Researcher: A tyrosine sits amid a run of aspartates on a helix of our target, a DUF1292 domain-containing protein from Paenibacillus. The binder is a nanobody, numbered sequentially along its chain.

Target sequence: MTEQNSSQELKEVHIQQAQMTRDENGAYLGQVVFGVDGQSSIYEITFHSKKGKEWDYSLHFAGEPRLEEEMLQMDSWIEENDDLFDYLLDAAWSKLPE

Starting nanobody: QVQLQESGGGLVQAGGSLRLSCAASGNTSGIGRMGWYRQAPGKERELVAGIGRLGRIKYADSVKGRFTISRDNAKNTVYLQMNSLKPEDTAVYYCAVTSRDSDSYIVTDTYWGQGTQVTVSS

In silico complex, binder last:
């Protein structure tokens, strides 16, 4: 359950690409490319899980590098907002091939 | 328009166990995370545990290892197994369920149960 999301700075995110695949060992590798209202930056989040239960992620700019401050803020936002994390992960998961 | 039905609270001695249940009904198609909060007298309501549709879980540090949250998506029901209960776990426990549109992470509604008392005697 996320912390209270009545912050005056909640911004919509816009998913541009989403995918999920399995590697040779059956681990899950997900990717979502997304933008954020009010920013020109585009982010890529990658997800990894050996068995689909515990998930690691990494965050990058998709395309030209932008300000480090933007990356740190986005990373904190994802860490602190479970609904945002789940939304991005669900989007990748929905693309898992049969 | 989600209705929540909680059950499972009560009085238990320290070291004992309780299992809470919360079933959601009504317009359940947009349900995202489900979970439990608690509020002890004189304290603010705090997150105990939350669980997403894929089963991703978050616990408060104070309950980690003792409490287990689980979810049955077919029944729109969330469970909290509380083991090794301590007097400081005494609180009213509230089921909470968030909803959102499928194309957004932003919560549109949060639904709360009426609360169930858990009392742990020493």
């Amino acid at each position: 359950m996320t912390e209270q999301n009545s912050s005056q700075e909640l911004k919509e995110v816009h998913i541009q690409q989403a995918q999920m695949t399995r590697d040779e060992n059956g681990a899950y590798l997900g990717q979502v490319v997304f933008g954020v209202d009010g920013q020109s930056s585009i982010y890529e989040i990658t997800f990894h899980s050996k068995k689909g239960k515990e998930w690691d992620y990494s965050l990058h700019f998709a395309g030209e590098p932008r300000l480090e401050e933007e990356m740190l803020q986005m990373d904190s936002w994802i860490e602190e907002n479970d609904d945002l994390f789940d939304y991005l992960l669900d989007a990748a998961w929905s693309k898992l091939p049969e | 328009q989600v209705q929540l039905q909680e059950s499972g609270g009560g009085l238990v001695q320290a070291g004992g166990s309780l299992r809470l249940s919360c079933a959601a009904s009504g317009n359940t198609s947009g349900i995202g995370r489900m979970g439990w909060y608690r509020q002890a007298p004189g304290k603010e309501r705090e997150l105990v545990a939350g669980i997403g549709r894929l089963g991703r879980i978050k616990y408060a540090d104070s309950v980690k290892g003792r409490f287990t949250i689980s979810r049955d998506n077919a029944k729109n029901t969330v469970y909290l197994q509380m083991n090794s209960l301590k007097p400081e776990d005494t609180a009213v426990y509230y089921c909470a369920v968030t909803s959102r549109d499928s194309d957004s992470y932003i919560v549109t509604d949060t639904y709360w149960g009426q609360g169930t008392q858990v009392t742990v005697s020493s």

How do they meet?

Modeller: The structures and outcomes here are all computed predictions, with nothing measured. That tyrosine, target Y87, meets the binder's CDR3 loop, while target D82, D86 and D90 pair with positive side chains from the CDRs. Binder framework residues Y37 and L47 rest against target M1.

Researcher: Take L54F in CDR2. The leucine lies against target L89 and W93.

Modeller: This mutant ranks higher and becomes the running best. F54 keeps those contacts and adds target W55, D86 and D90, probably because the broad ring covers more of this partly aromatic patch. Nearby, binder R53 gains a backbone hydrogen bond to D86, and binder R33 loses its salt bridge to it.

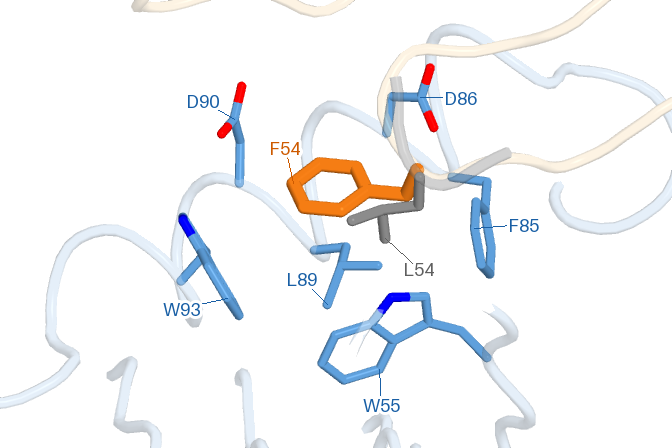
L54F beside target W55, L89 and W93, with the old side chain gray, the new one orange and target residues blue. Here and below, any dashes link polar atoms that lie close in one sampled model; the text follows the consensus of the predictions, so the two can differ.

Researcher: What about G55S+R100E? Binder G55 grazes target K53, while R100, in CDR3, lies against target Y87 and forms a salt bridge with D90.

Modeller: It ranks far lower, with no reliable pose. A glutamate facing an acidic helix could be repelled, though this pair cannot separate the swaps.

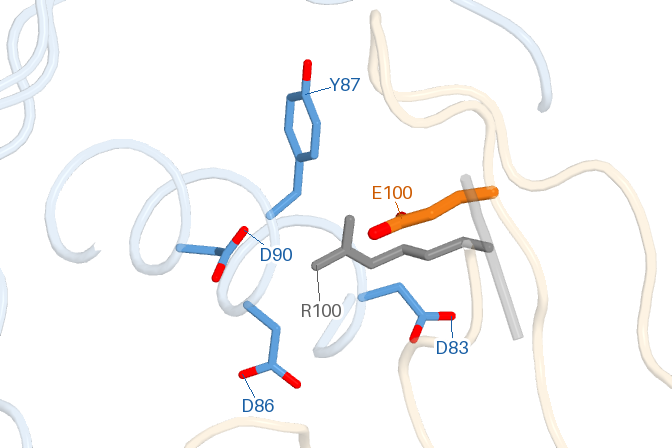
R100E with target D83, D86, Y87 and D90.

Researcher: And T110K? That CDR3 threonine has no consistent contact with the target.

Modeller: The mutant is a much poorer predicted binder and cannot be placed with confidence. The contacts do not explain why.

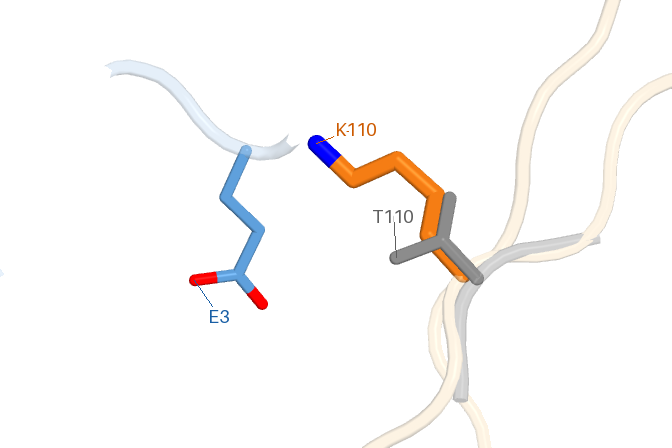
T110K with target E3.

Researcher: Consider G52Q+Y105R. In CDR2, G52 just brushes target D86. In CDR3, Y105 hydrogen bonds to the backbone of target K11 and nestles against K11, V13, W77, L84 and Y87.

Modeller: That ranks far worse, and its pose is uncertain. Arginine may suit the largely hydrophobic pocket poorly, or glutamine may crowd the space at the glycine.

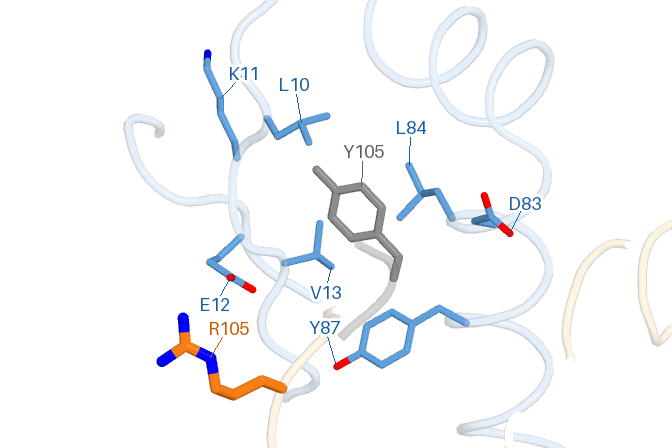
Y105R with target K11, V13, L84 and Y87.

Researcher: How does R33A+D103N fare? R33, in CDR1, now lies against target D82 and D83, with a salt bridge to D82. The backbone of D103, in CDR3, hydrogen bonds to target Y87.

Modeller: It ranks about level, so neither swap is kept. A33 touches target M1, and N103 retains the backbone bond, which needs no particular side chain. The R33 salt bridge seems dispensable, unless the swaps offset each other.

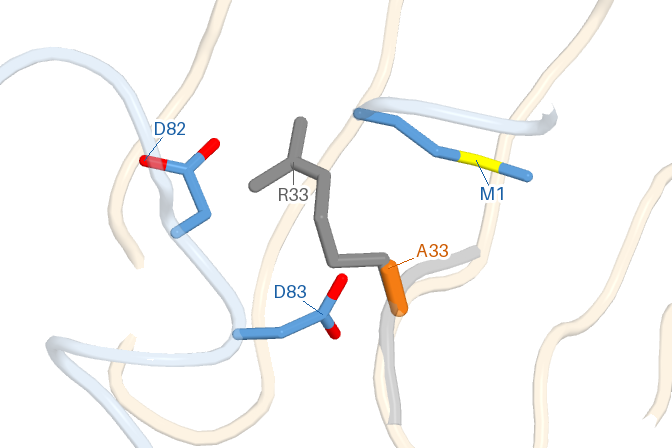
R33A with target M1, D82 and D83.

Researcher: What of S104D+Y105R? Binder S104 skims target E12 and Y87, and Y105 occupies its pocket by target V13, W77 and L84.

Modeller: This pair ranks far lower. Both new residues only graze target Y87, while binder I106 settles against target D83, L84 and Y87. Losing the tyrosine's pocket contacts is a likely cause, although the added negative charge could contribute.

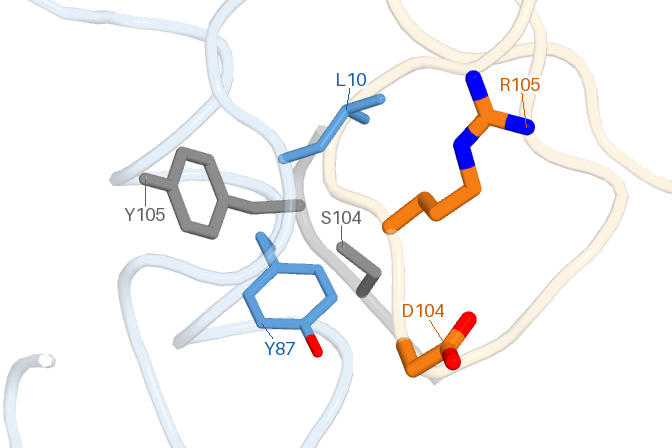
S104D+Y105R with target L10 and Y87.

Researcher: And S104V+V107P? Like that serine, binder V107 makes only light contact, in its case with target D83.

Modeller: It is a far poorer predicted binder. The pose shifts, with P107 meeting target L10 and V104 making only glancing contacts. Binder R100 loses its salt bridge, and binder R56 and Y105 lose their bonds to the backbones of target I78 and K11. New hydrogen bonds elsewhere apparently fail to compensate. Either swap could be reshaping CDR3.

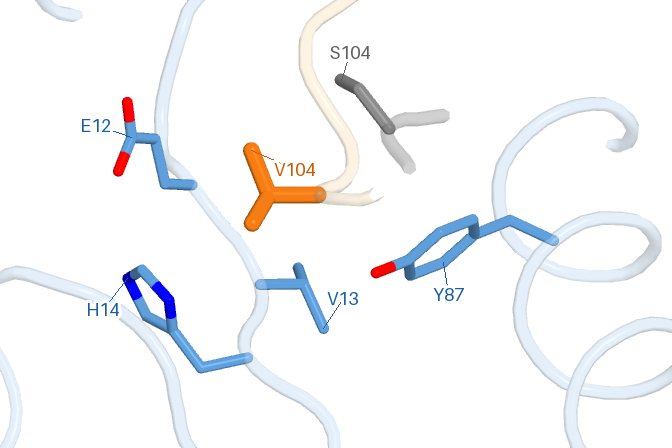
S104V with target E12, V13, H14 and Y87.

Researcher: Suppose R100Y replaces the arginine that contacts target Y87 and D90.

Modeller: The result ranks much worse. Y100 scarcely reaches target D83 and D86, and binder F54 loses contact with target W55. A rigid, neutral ring seems unable to stand in for arginine's reach and charge.

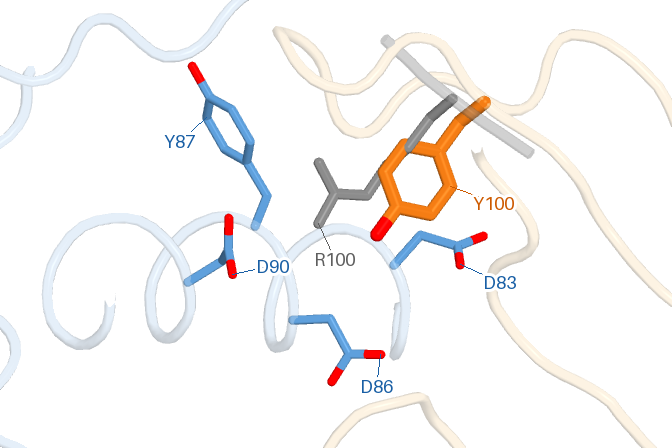
R100Y with target D83, D86, Y87 and D90.

Researcher: What about R56K+V107I? In CDR2, R56 bonds to the backbone of target I78, lies against F85 and D82, and forms a salt bridge with D82. Binder V107 brushes target D83.

Modeller: It ranks far lower, with no dependable pose. Lysine keeps the charge but lacks arginine's flat, hydrogen-bonding guanidinium group, which may matter here. The bulkier isoleucine could also be responsible.

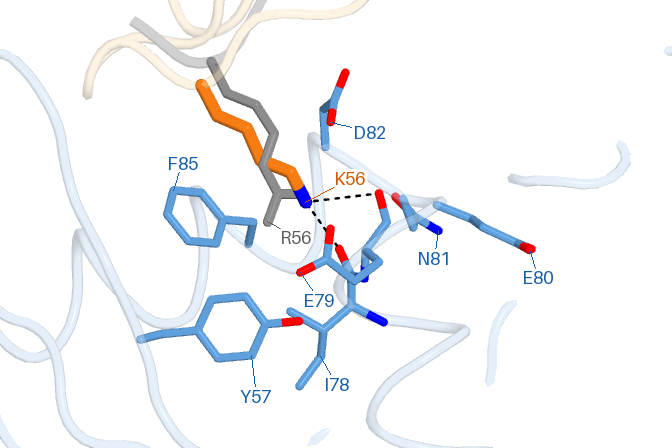
R56K with target I78, E79, D82 and F85.

Researcher: And G55I, at the CDR2 glycine that grazes target K53?

Modeller: That mutant ranks lower. Isoleucine still hardly meets target K53, and although binder I106 gains contact with target E12, binder R100 loses its salt bridge to target D90. Perhaps the loop needs glycine's flexibility.

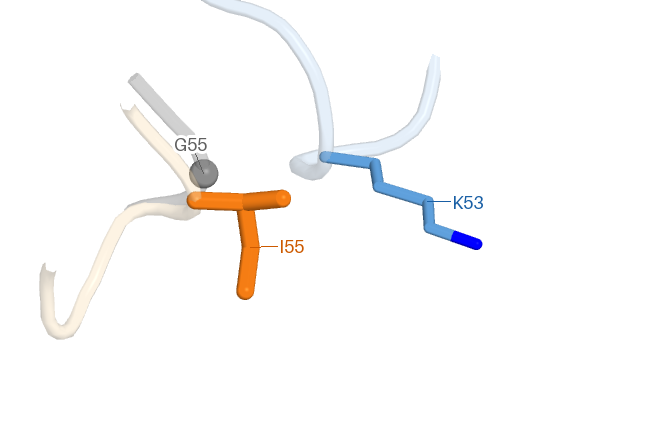
G55I with target K53.

Researcher: Take R33Y+R100Q. Those arginines pair with target D82 and D90, respectively.

Modeller: It ranks far worse, and no trustworthy pose emerges. Removing both positive charges probably weakens the predicted attraction to the acidic helix, but each swap's share is unknown.

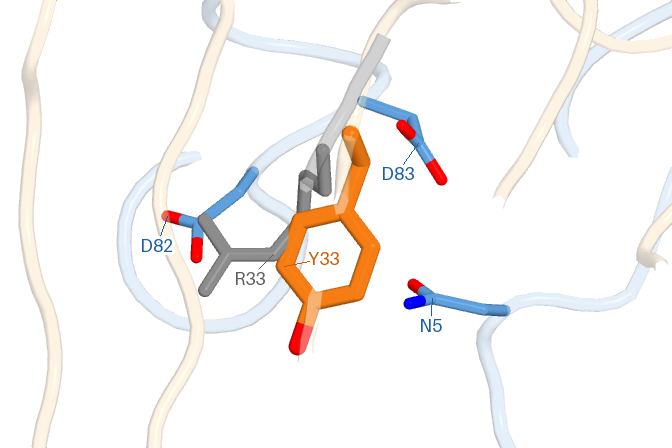
R33Y with target N5, D82 and D83.

Researcher: What does R100E do alone, where the arginine meets target Y87 and D90?

Modeller: It gives a much poorer predicted binder with no settled pose. This swap therefore does harm without G55S, plausibly by turning attraction to the target's aspartates into repulsion.

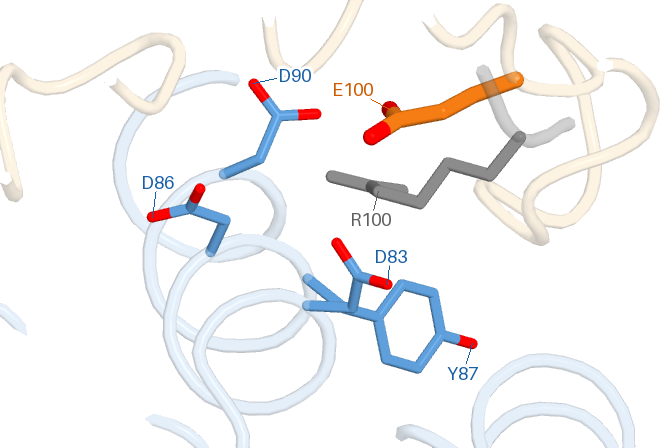
R100E beside target D83, D86, Y87 and D90.

Researcher: Consider R33I+V107P. Binder R33 lies against target D82 and D83, and binder V107 only skims D83.

Modeller: This mutant ranks better and becomes the running best, carrying L54F along. I33 gives up the salt bridge but fits against target M1, D82 and D83. Binder P107 and Y105 now both press against D83. Closer packing and a stiffer CDR3 may help, though neither swap can take sole credit. V107P fared badly alongside S104V, so its partner swap seems to matter.

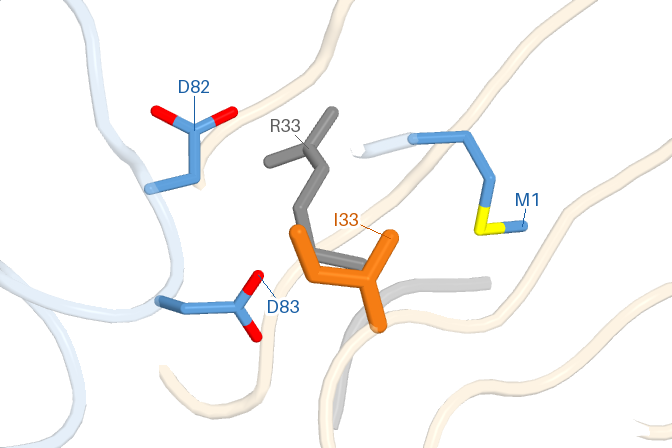
R33I with target M1, D82 and D83.

Researcher: From there, what about V97Q+R100N in CDR3? V97 brushes target M1, and R100 now rests on target Y87 without the D90 salt bridge.

Modeller: It ranks far lower, leaving the pose unresolved. Arginine's length and charge may count even without that bridge, though a polar glutamine at binder position 97 could also hurt.

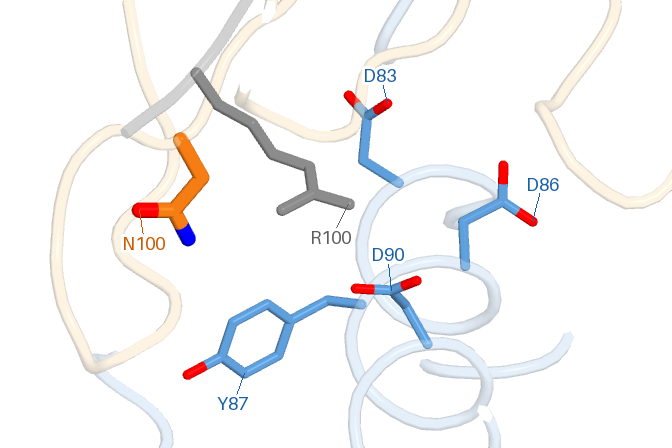
R100N with target D83, D86, Y87 and D90.

Researcher: And S102W+S104G, in the same loop? S102 lightly touches target Y87, while S104 now hydrogen bonds to target E12.

Modeller: The pair ranks much worse and has no convincing pose. Glycine removes the serine's hydroxyl and may loosen the loop, while tryptophan may be too large to fit.

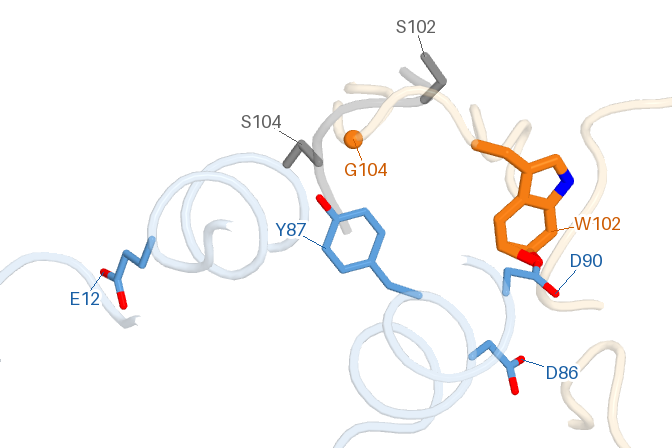
S102W+S104G with target E12, D86, Y87 and D90.

Researcher: What happens with Y105G? The tyrosine bonds to the backbone of target K11 and is surrounded by target residues including V13, W77, L84 and Y87.

Modeller: That is a far poorer predicted binder. G105 merely grazes Y87 and the pose shifts. Binder R100 and D103 lose their hold on target Y87, and binder S104 loses its bond to target E12. This single swap suggests that the tyrosine anchors much of CDR3.

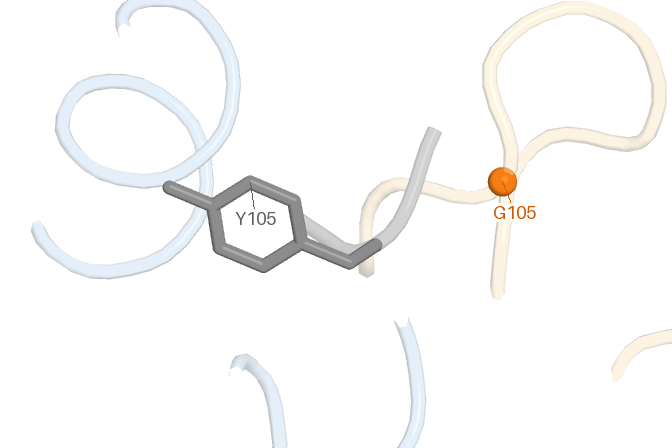
Y105G, with the old binder laid onto the new pose.

Researcher: How about R53N? This CDR2 arginine forms a salt bridge with target D90, and its backbone bonds to target D86.

Modeller: It ranks lower. N53 keeps the backbone bond and adds packing and a hydrogen bond with D86, but the D90 bridge is gone. Binder R56 also loses its bonds to target I78 and E79. These losses appear to outweigh the gains, which include a salt bridge from binder R100 to target D83.

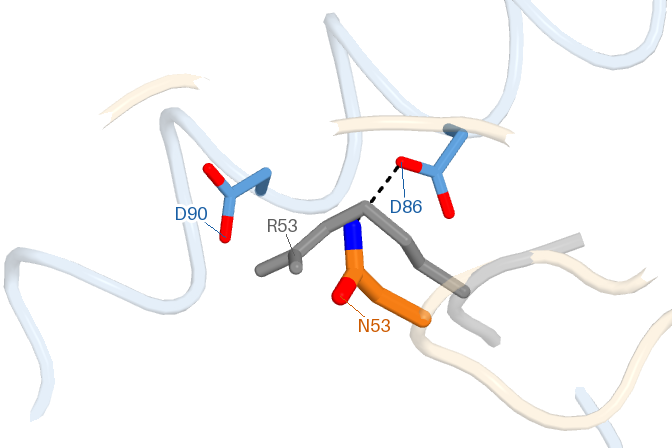
R53N with target D86 and D90.

Researcher: Which design is best overall?

Modeller: R33I+L54F+V107P, which ranks far higher than the start and has a confidently predicted interface.

Its sequence: QVQLQESGGGLVQAGGSLRLSCAASGNTSGIGIMGWYRQAPGKERELVAGIGRFGRIKYADSVKGRFTISRDNAKNTVYLQMNSLKPEDTAVYYCAVTSRDSDSYIPTDTYWGQGTQVTVSS

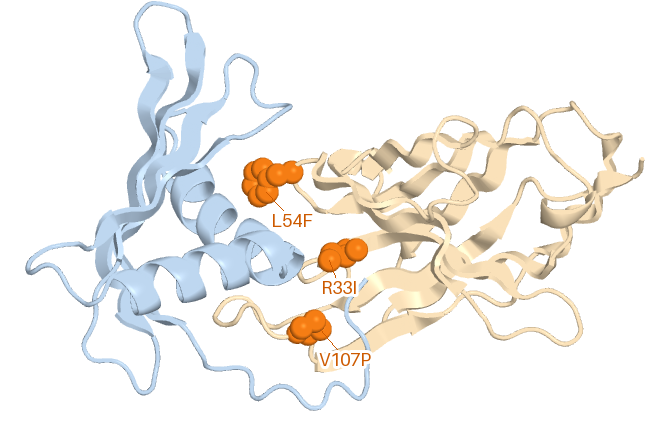
The whole final complex, with the target pale blue, the binder pale orange and the side chains of I33, F54 and P107 as orange spheres.

Researcher: So what does this target want from a binder?

Modeller: The predictions favor aromatic anchors with positive charge between them. Binder Y105 fills the pocket lined by target V13, W77, L84 and Y87, while binder F54 covers target W55, L89 and W93. Binder R53 pairs with target D90, and binder R56 and K58 with target D82, though K58 is never varied. Arginine is also preferred at binder position 100, against target Y87, since every mutant replacing it ranks far lower.

Around target D83, the predictions favor compact nonpolar packing from binder I33 and P107 together. They also support keeping binder G55 and, on the weaker evidence of paired swaps, S104 for its bond to target E12. They argue against removing the binder's Y105 ring, neutralizing R53, or neutralizing or reversing the charge of R100. Nor do they reward positive charge everywhere, as T110K shows: they favor it where a long side chain can reach the target's acidic helix.